User: Here is a 78-residue minibinder and its target, a PAS domain S-box protein from an unclassified Caloramator.

Target: MIANMVLEKIIDKMQNAFAYHKVVYDDKNKPIDYEFIYVNNAFEELTGLKKQEVIGEKVTKIIPNIKESSLNWIEYYSKIAENESEGHIEQYFDIWDRWYKIDVFSPEKGYFATLFYDITDMKKQQNR

Starting binder: ESRVERDIRSMLRDLREEAEEMEGEEREILERIVEGAEDLARWLREEGYSPEQQLFFLIKFLFRFAREAFEEFLRSLR

Backbone model:
Amino acid sequence: MIANMVLEKIIDKMQNAFAYHKVVYDDKNKPIDYEFIYVNNAFEELTGLKKQEVIGEKVTKIIPNIKESSLNWIEYYSKIAENESEGHIEQYFDIWDRWYKIDVFSPEKGYFATLFYDITDMKKQQNR
Amino acid sequence: ESRVERDIRSMLRDLREEAEEMEGEEREILERIVEGAEDLARWLREEGYSPEQQLFFLIKFLFRFAREAFEEFLRSLR
């Protein structure tokens, strides 16, 4: 109860976008997708994706062109989730035409959490 | 003050306020978590970690104590 209350109030009020995910595996325990478990209000504002539309859904349904990215996101995140490790990466997402800095950690094997920072303005300023 | 720095300040303030609204064992537990978070934030600043790194480590710290609640929260939504 304490943890639930604290988490809801703190995570939802943050101005930085947060998402929490579960890796989806096939019959041979190969990671093939990931599911949105929770997103905060800042995530909705940043991406335009609504909580009720993404929670419980797989990333390949929500972001259909994710596999066309130069980085295999499913493999990248699943390795972090399986090793309970961390990651930091900057990446452009064509579907939103935005650059994100993404900080990732795994609190439990098979799960990972991300903090998103929109750095598009910084990138556009650098390119002009 | 950056957006990240505001999140850190607001997070610690909100944790303290939540603890002050509780009583008994729950208050004692949350007060220890708050003290830990405050100590961690101070140490990270003194060691020269960036605001983004500070927020990242603070979220990880809180997740240690909130993980079961996340999973319970998800089950209530599905």
């Amino acid at each position: 109860m304490i943890a639930n209350m604290v988490l809801e109030k703190i995570i939802d009020k943050m101005q930085n976008a947060f998402a929490y995910h579960k890796v989806v595996y096939d019959d041979k325990n190969k990671p093939i997708d990931y599911e949105f478990i929770y997103v905060n209000n800042a995530f909705e504002e940043l991406t335009g994706l609504k909580k009720q539309e993404v929670i419980g859904e797989k990333v390949t349904k929500i972001i259909p062109n994710i596999k066309e990215s130069s980085l295999n996101w499913i493999e990248y995140y699943s390795k972090i989730a399986e090793n309970e490790s961390e990651g930091h990466i900057e990446q452009y997402f064509d579907i939103w035409d935005r650059w994100y800095k993404i900080d990732v950690f795994s609190p439990e094997k098979g799960y990972f959490a991300t903090l998103f920072y929109d750095i598009t303005d910084m990138k556009k300023q650098q390119n002009r | 003050e950056s957006r990240v720095e505001r999140d850190i300040r607001s997070m610690l303030r909100d944790l303290r306020e939540e603890a002050e609204e509780m009583e008994g064992e729950e208050r004692e537990i949350l007060e220890r978590i708050v003290e830990g978070a405050e100590d961690l934030a101070r140490w990270l600043r003194e060691e020269g970690y960036s605001p983004e790194q500070q927020l990242f480590f603070l979220i990880k710290f809180l997740f240690r104590f909130a993980r079961e609640a996340f999973e319970e929260f998800l089950r209530s939504l599905r």

How does the binder sit?

Reply: Its first helix runs along target V6 to N16, with binder D7 hydrogen-bonding to target Q15 and N16. Its third helix covers the target's sheet, including F18, Y20, F105 and L115, while binder K60 and R67 pair with target E86 and E108. All structures and binding effects here come from prediction, not laboratory tests.

User: Take E26→D with F63→M. Binder E26 touches target I2, and F63 lies on target F18, Y20, F105 and P107. How does predicted affinity compare with the start?

Reply: It is predicted to outperform the start, so this mutant becomes the baseline. D26 only grazes target I2, while M63 keeps the ring's partners. Flexible methionine may fit that aromatic patch more easily, though neither edit is tested alone.

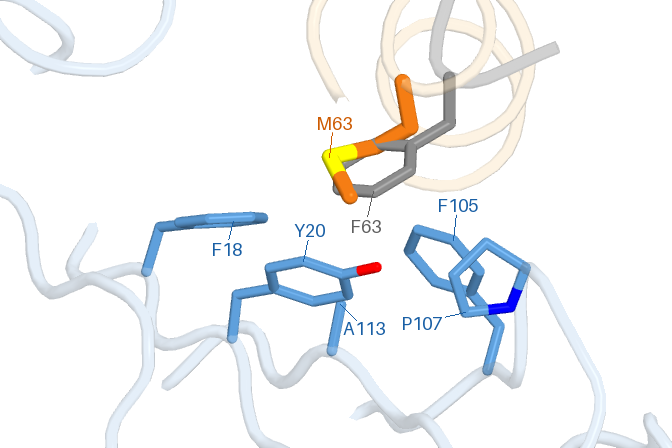
F63→M beside target F18, Y20, F105 and P107, with the old side chain gray, the new one orange and the target blue. These views use one predicted model apiece and draw its polar contacts as dashes; the discussion ignores those that don't recur across predictions.

User: Weaker or stronger in prediction: F56→A with F70→D? Binder F56 covers the target's sheet around D103 and F105, and F70 touches target L7, F18, Y20 and Y38.

Reply: Stronger, as modelled, and both edits carry forward. The pose shifts, and A56 touches only target F105. D70 hydrogen-bonds to target N4 and the backbone of A3 and N4. Aspartate suits the exposed amide groups where a helix begins, which may outweigh the lost aromatic packing.

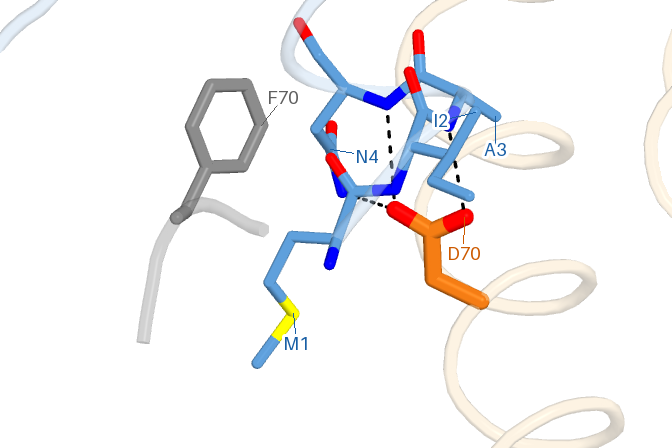
F70→D near target M1 to N4, with the old binder laid onto the new pose.

User: Is E18→Y with K60→R a predicted improvement? Binder E18 pairs with target K9, and K60 bonds to target E86 and the E84 backbone.

Reply: No, a predicted step backward. Y18 rests on target V6, K9 and I10 but cannot form the salt bridge. R60 keeps target E86 but loses the backbone bond. Either loss could be responsible.

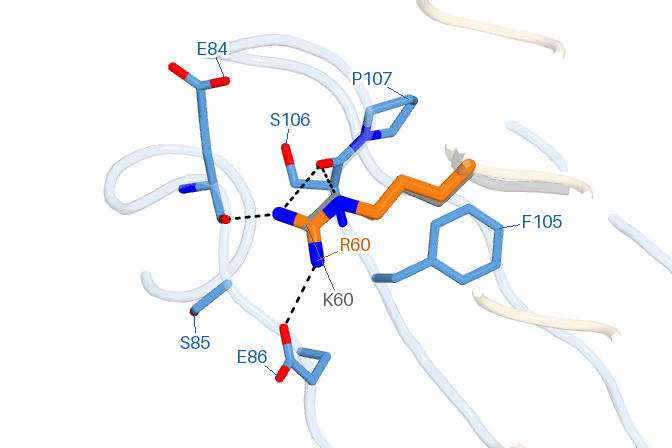
K60→R beside target E84, E86, F105 and P107.

User: Do D7→Y and A56→K give better predicted affinity? Binder D7 bonds to target Q15 and N16, and A56 touches target F105.

Reply: No, poorer predicted affinity. K56 gains a salt bridge to target E86, but Y7 trades the loop's hydrogen bonds for one to the target I10 backbone. That loop probably prefers a compact carboxylate.

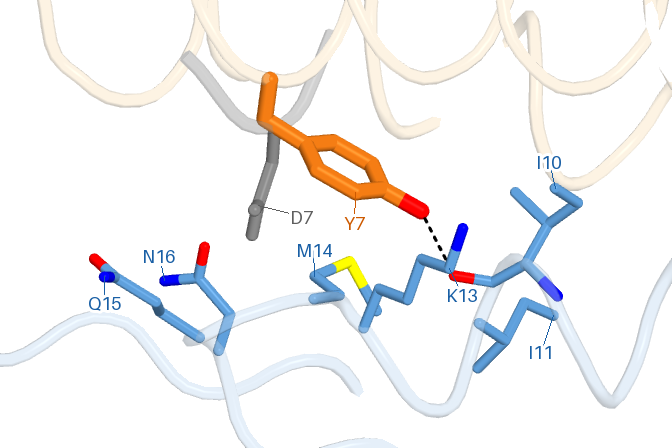
D7→Y beside target I10, M14, Q15 and N16.

User: Binder L55 rests on target L115, and A66 on target A3 and N4. How does L55→F with A66→K compare?

Reply: It is predicted to fall far short of the baseline. F55 adds target M14 and N16, and K66 reaches target L7 and E8, but binder K60 loses its salt bridge. The larger side chains may crowd a close fit.

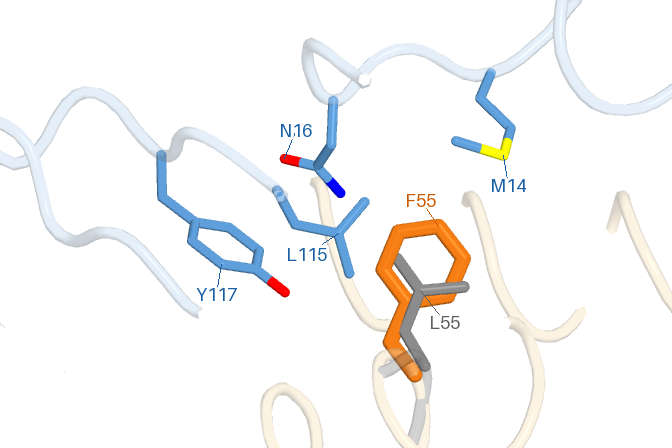
L55→F among target M14, N16, L115 and Y117.

User: Weaker or stronger in prediction: D26→E with E52→I? Binder D26 touches target I2, and E52 touches target Y117.

Reply: Weaker, as computed. E26 still meets target I2, while I52 moves to target D103 and L115. A nonpolar group beside that aspartate may be unfavorable, although reversing the earlier edit at binder 26 could also matter.

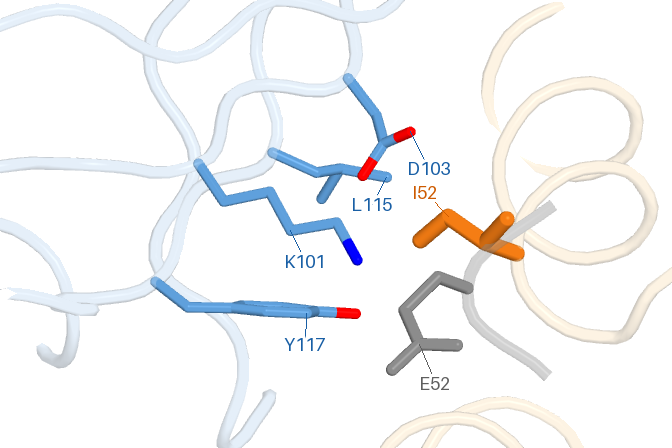
E52→I near target K101, D103, L115 and Y117.

User: Is R3→I with R67→E an improvement? Binder R3 touches target Q15 and N16, and R67 bonds to target E108 and the P107 backbone.

Reply: No, it is predicted to be a step backward. I3 keeps only target Q15, and E67 turns to target N4. Reversing the charge removes the salt bridge and probably invites repulsion from target E108.

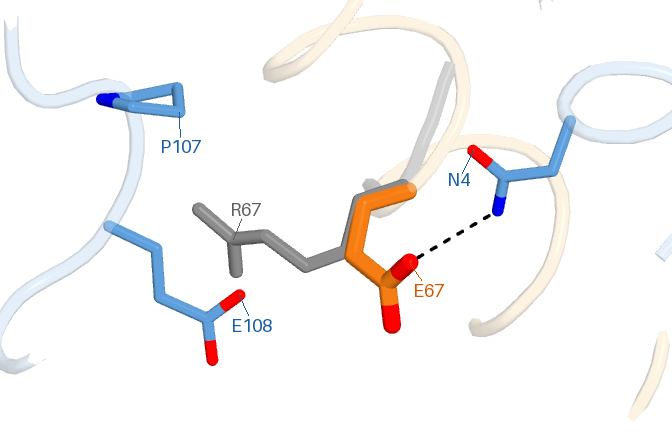
R67→E with target N4, P107 and E108.

User: Do R6→H and M11→V give better predicted affinity? Binder R6 hydrogen-bonds to target Q15, and M11 lies on target I10 and M14.

Reply: No, the computed affinity is poorer. The pose shifts, H6 finds no lasting partner, and V11 meets target K9, I10 and K13. Binder D7 also loses a backbone bond, so the shorter side chains may unsettle the first helix's placement.

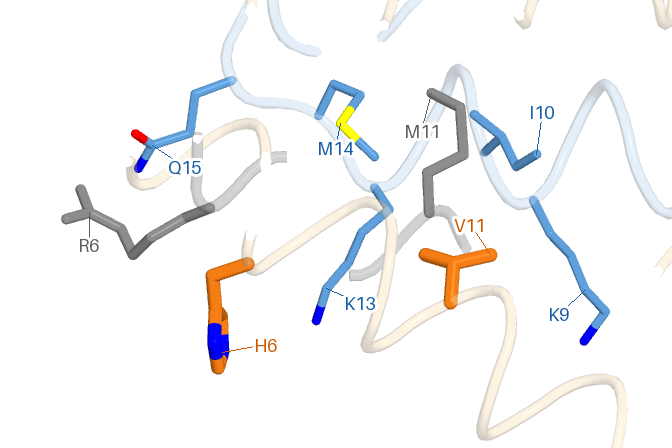
M11→V and R6→H with target K9, I10, K13, M14 and Q15.

User: Binder L15 touches target I10, and L55 touches target L115. How does L15→A with L55→P compare?

Reply: It falls far below the baseline in prediction. A15 keeps target I10, but P55 only brushes its target neighbors and the pose shifts. Proline lacks the amide hydrogen a helix needs and may distort the third helix.

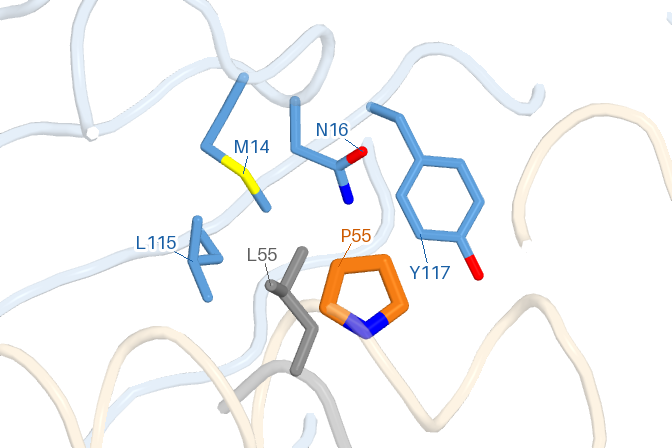
L55→P near target M14, N16, L115 and Y117.

User: Weaker or stronger in prediction: M63→Q with R67→F? Binder M63 lies on target L7, F18, Y20 and P107, and R67 pairs with target E108.

Reply: Predicted to be much weaker, with no reliable pose from which to read contacts. Plausibly, glutamine is too polar for the hydrophobic patch, and phenylalanine cannot replace a salt bridge.

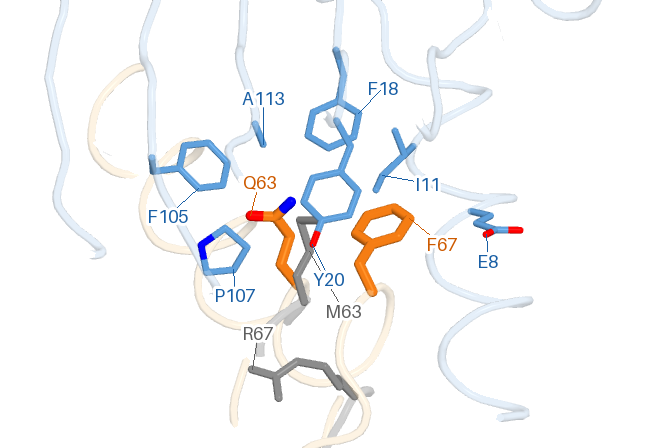
M63→Q and R67→F with target F18, Y20, F105 and P107.

User: Is F57→Y with D70→M an improvement? Binder F57 touches target E86, and D70 bonds to target A3 and N4.

Reply: No, a step backward as modelled. Y57 keeps the same partner, while M70 has no persistent contact. Losing the hydrogen bonds at the start of the target's helix is the likelier cause.

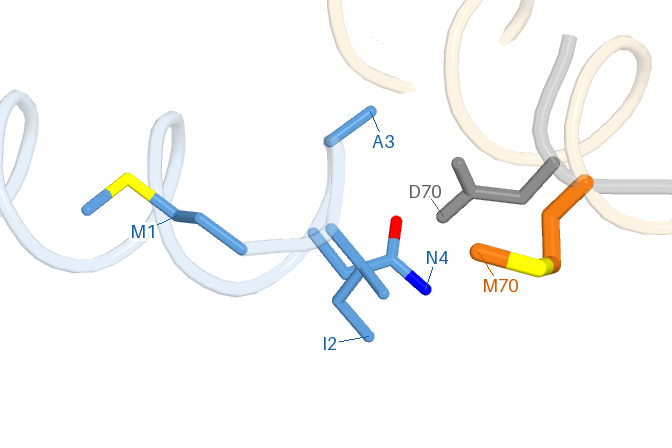
D70→M near target M1 to N4.

User: Do E52→Y and L55→I give better predicted affinity? Binder E52 touches target Y117, and L55 touches target L115.

Reply: No, far poorer predicted affinity. Y52 keeps target Y117 and adds K101, but I55 makes only glancing contact. Even leucine's isomer may fit badly here, though the tyrosine could share the blame.

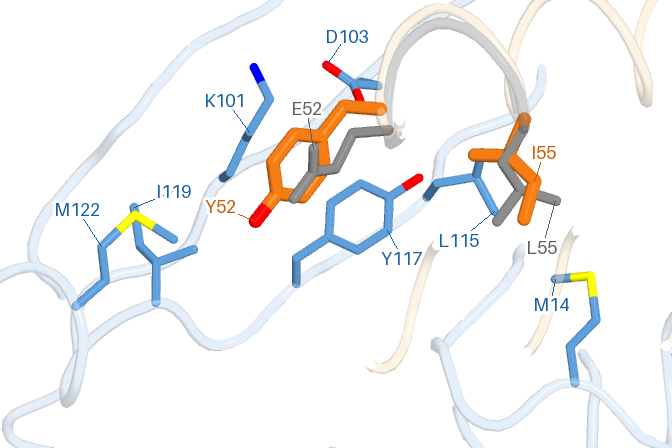
E52→Y and L55→I near target M14, K101, L115 and Y117.

User: Binder R64 pairs with target E84, and D70 bonds to target A3 and N4. How does R64→I with D70→Y compare?

Reply: It is expected to bind less well than the baseline. I64 touches only target P107, and Y70 only target M1. Both give up polar bonds, which the remaining packing apparently cannot replace.

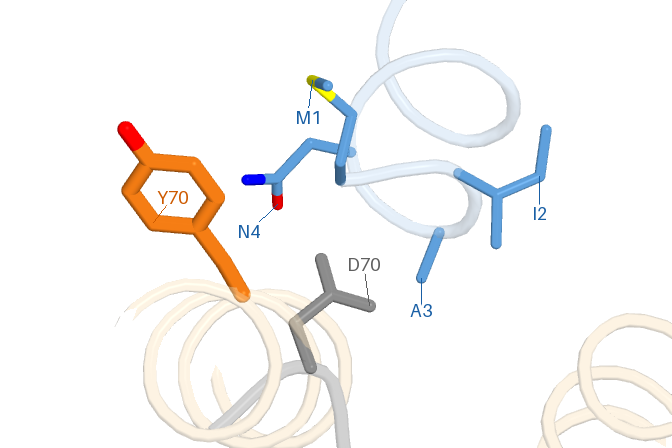
D70→Y near target M1 to N4.

User: Weaker or stronger in prediction: E52→I with M63→P? Binder E52 touches target Y117, and M63 covers target L7, F18, Y20 and P107.

Reply: Much weaker, as computed. The pose shifts, I52 lands on target E86, D103 and F105, and P63 keeps only target L7. The earlier I52 mutant suffers less, suggesting that proline does added harm by vacating the patch and straining the helix.

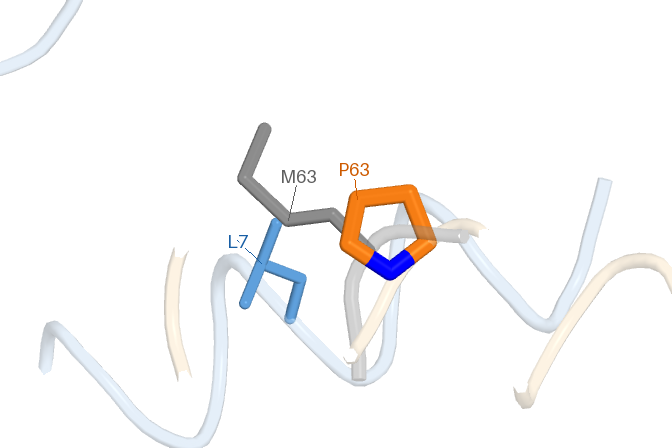
M63→P near target L7, with the old binder laid onto the new pose.

User: Is R6→K with L55→D an improvement? Binder R6 bonds to target Q15, and L55 rests on target L115.

Reply: No, a large predicted step backward. The pose shifts, K6 hardly reaches target Q15, and D55 skims target N16 and L115. A carboxylate probably suits this nonpolar spot poorly.

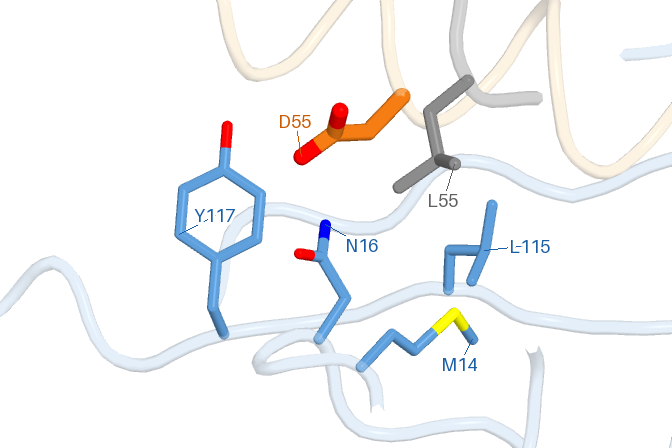
L55→D near target M14, N16, L115 and Y117.

User: Do R3→K, V4→S and I59→L give better predicted affinity? Binder R3 touches target Q15 and N16, V4 touches target Y117, and I59 touches target M14, F18, F105 and L115.

Reply: Yes, better predicted affinity, and this mutant becomes the baseline. K3 keeps target Q15, S4 hydrogen-bonds to target N16 and Y117, and L59 adds target I11. The new bonds and fuller packing may both help, but their shares are unknown.

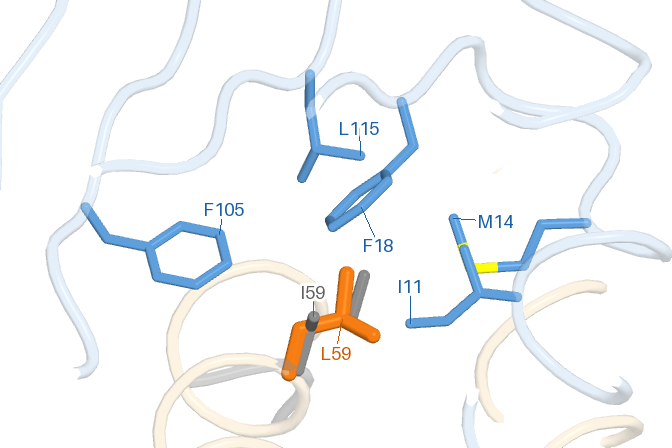
I59→L among target I11, M14, F18, F105 and L115.

User: Binder A56 touches target F105, and R67 pairs with target E108. How does A56→M with R67→K compare?

Reply: It closely matches the baseline in prediction and is not carried forward. M56 adds target E86, and K67 preserves the salt bridge, suggesting that either positive side chain can serve.

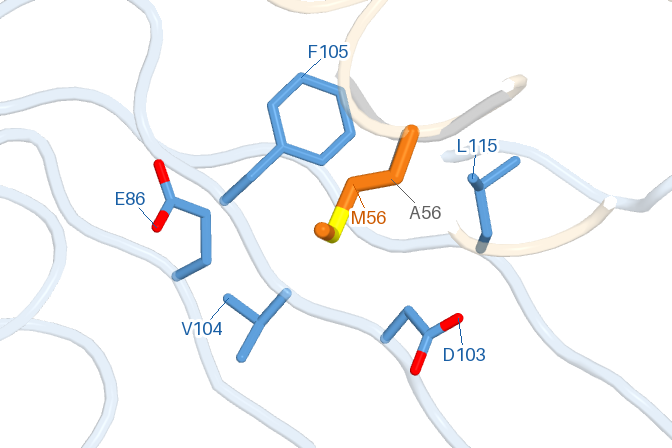
A56→M near target E86, D103, F105 and L115.

User: Weaker or stronger in prediction: M11→I, E52→Q and M63→Y? Binder M11 touches target I10, E52 touches target Y117, and M63 covers the patch around target F18, Y20 and F105.

Reply: Weaker, as modelled. I11 adds target M14, Q52 keeps target Y117, and Y63 gains target I11 but loses F105. A rigid ring may fit less well than methionine, but the contacts do not settle the cause.

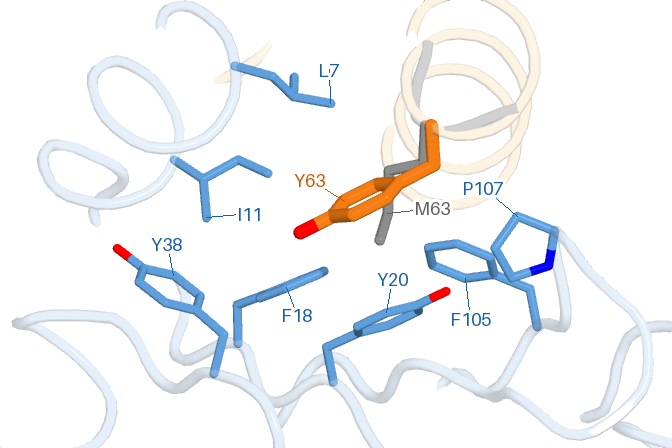
M63→Y among target L7, I11, F18, Y20, F105 and P107.

User: Which design is best overall, and what does this target want?

Reply: The best carries R3→K, V4→S, E26→D, F56→A, I59→L, F63→M and F70→D. It is predicted to bind far better than the start, with a confidently modelled interface.

Final binder: ESKSERDIRSMLRDLREEAEEMEGEDREILERIVEGAEDLARWLREEGYSPEQQLAFLLKFLMRFAREADEEFLRSLR

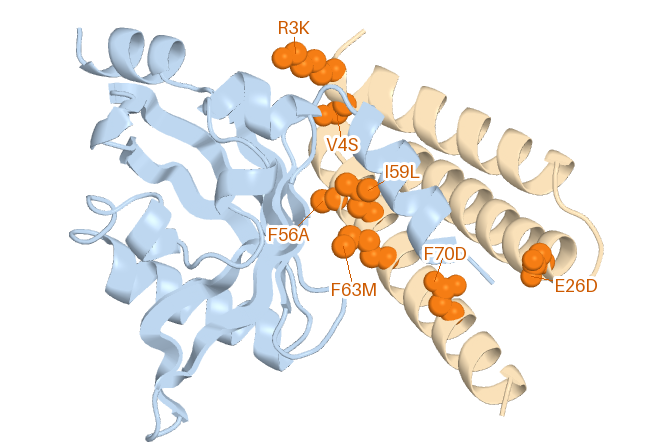
The final complex, with the target pale blue, the binder pale orange and side chains that differ from the start as orange spheres.

Reply: Edits always come in groups, so each preference is an inference. The predictions favor a nonpolar, aliphatic center of binder L55, L59 and M63 against target M14, F18, Y20, F105 and L115. Every mutant replacing binder L55 fares much worse, whereas binder 56 needs no large ring.

Around that center, they favor polar partners: binder S4, R6 and D7 at the target's Q15 and N16 loop, and D70 at the start of the target's first helix. Binder E18 suits target K9, and positive residues at binder 60, 64 and 67 suit target E86, E84 and E108. They also lean toward keeping binder M11 and E52.

They disfavor proline in the third helix, polar groups at binder 55 or 63, bulk at binder 66, a negative charge facing target E108, and trading hydrogen bonds or salt bridges for packing alone.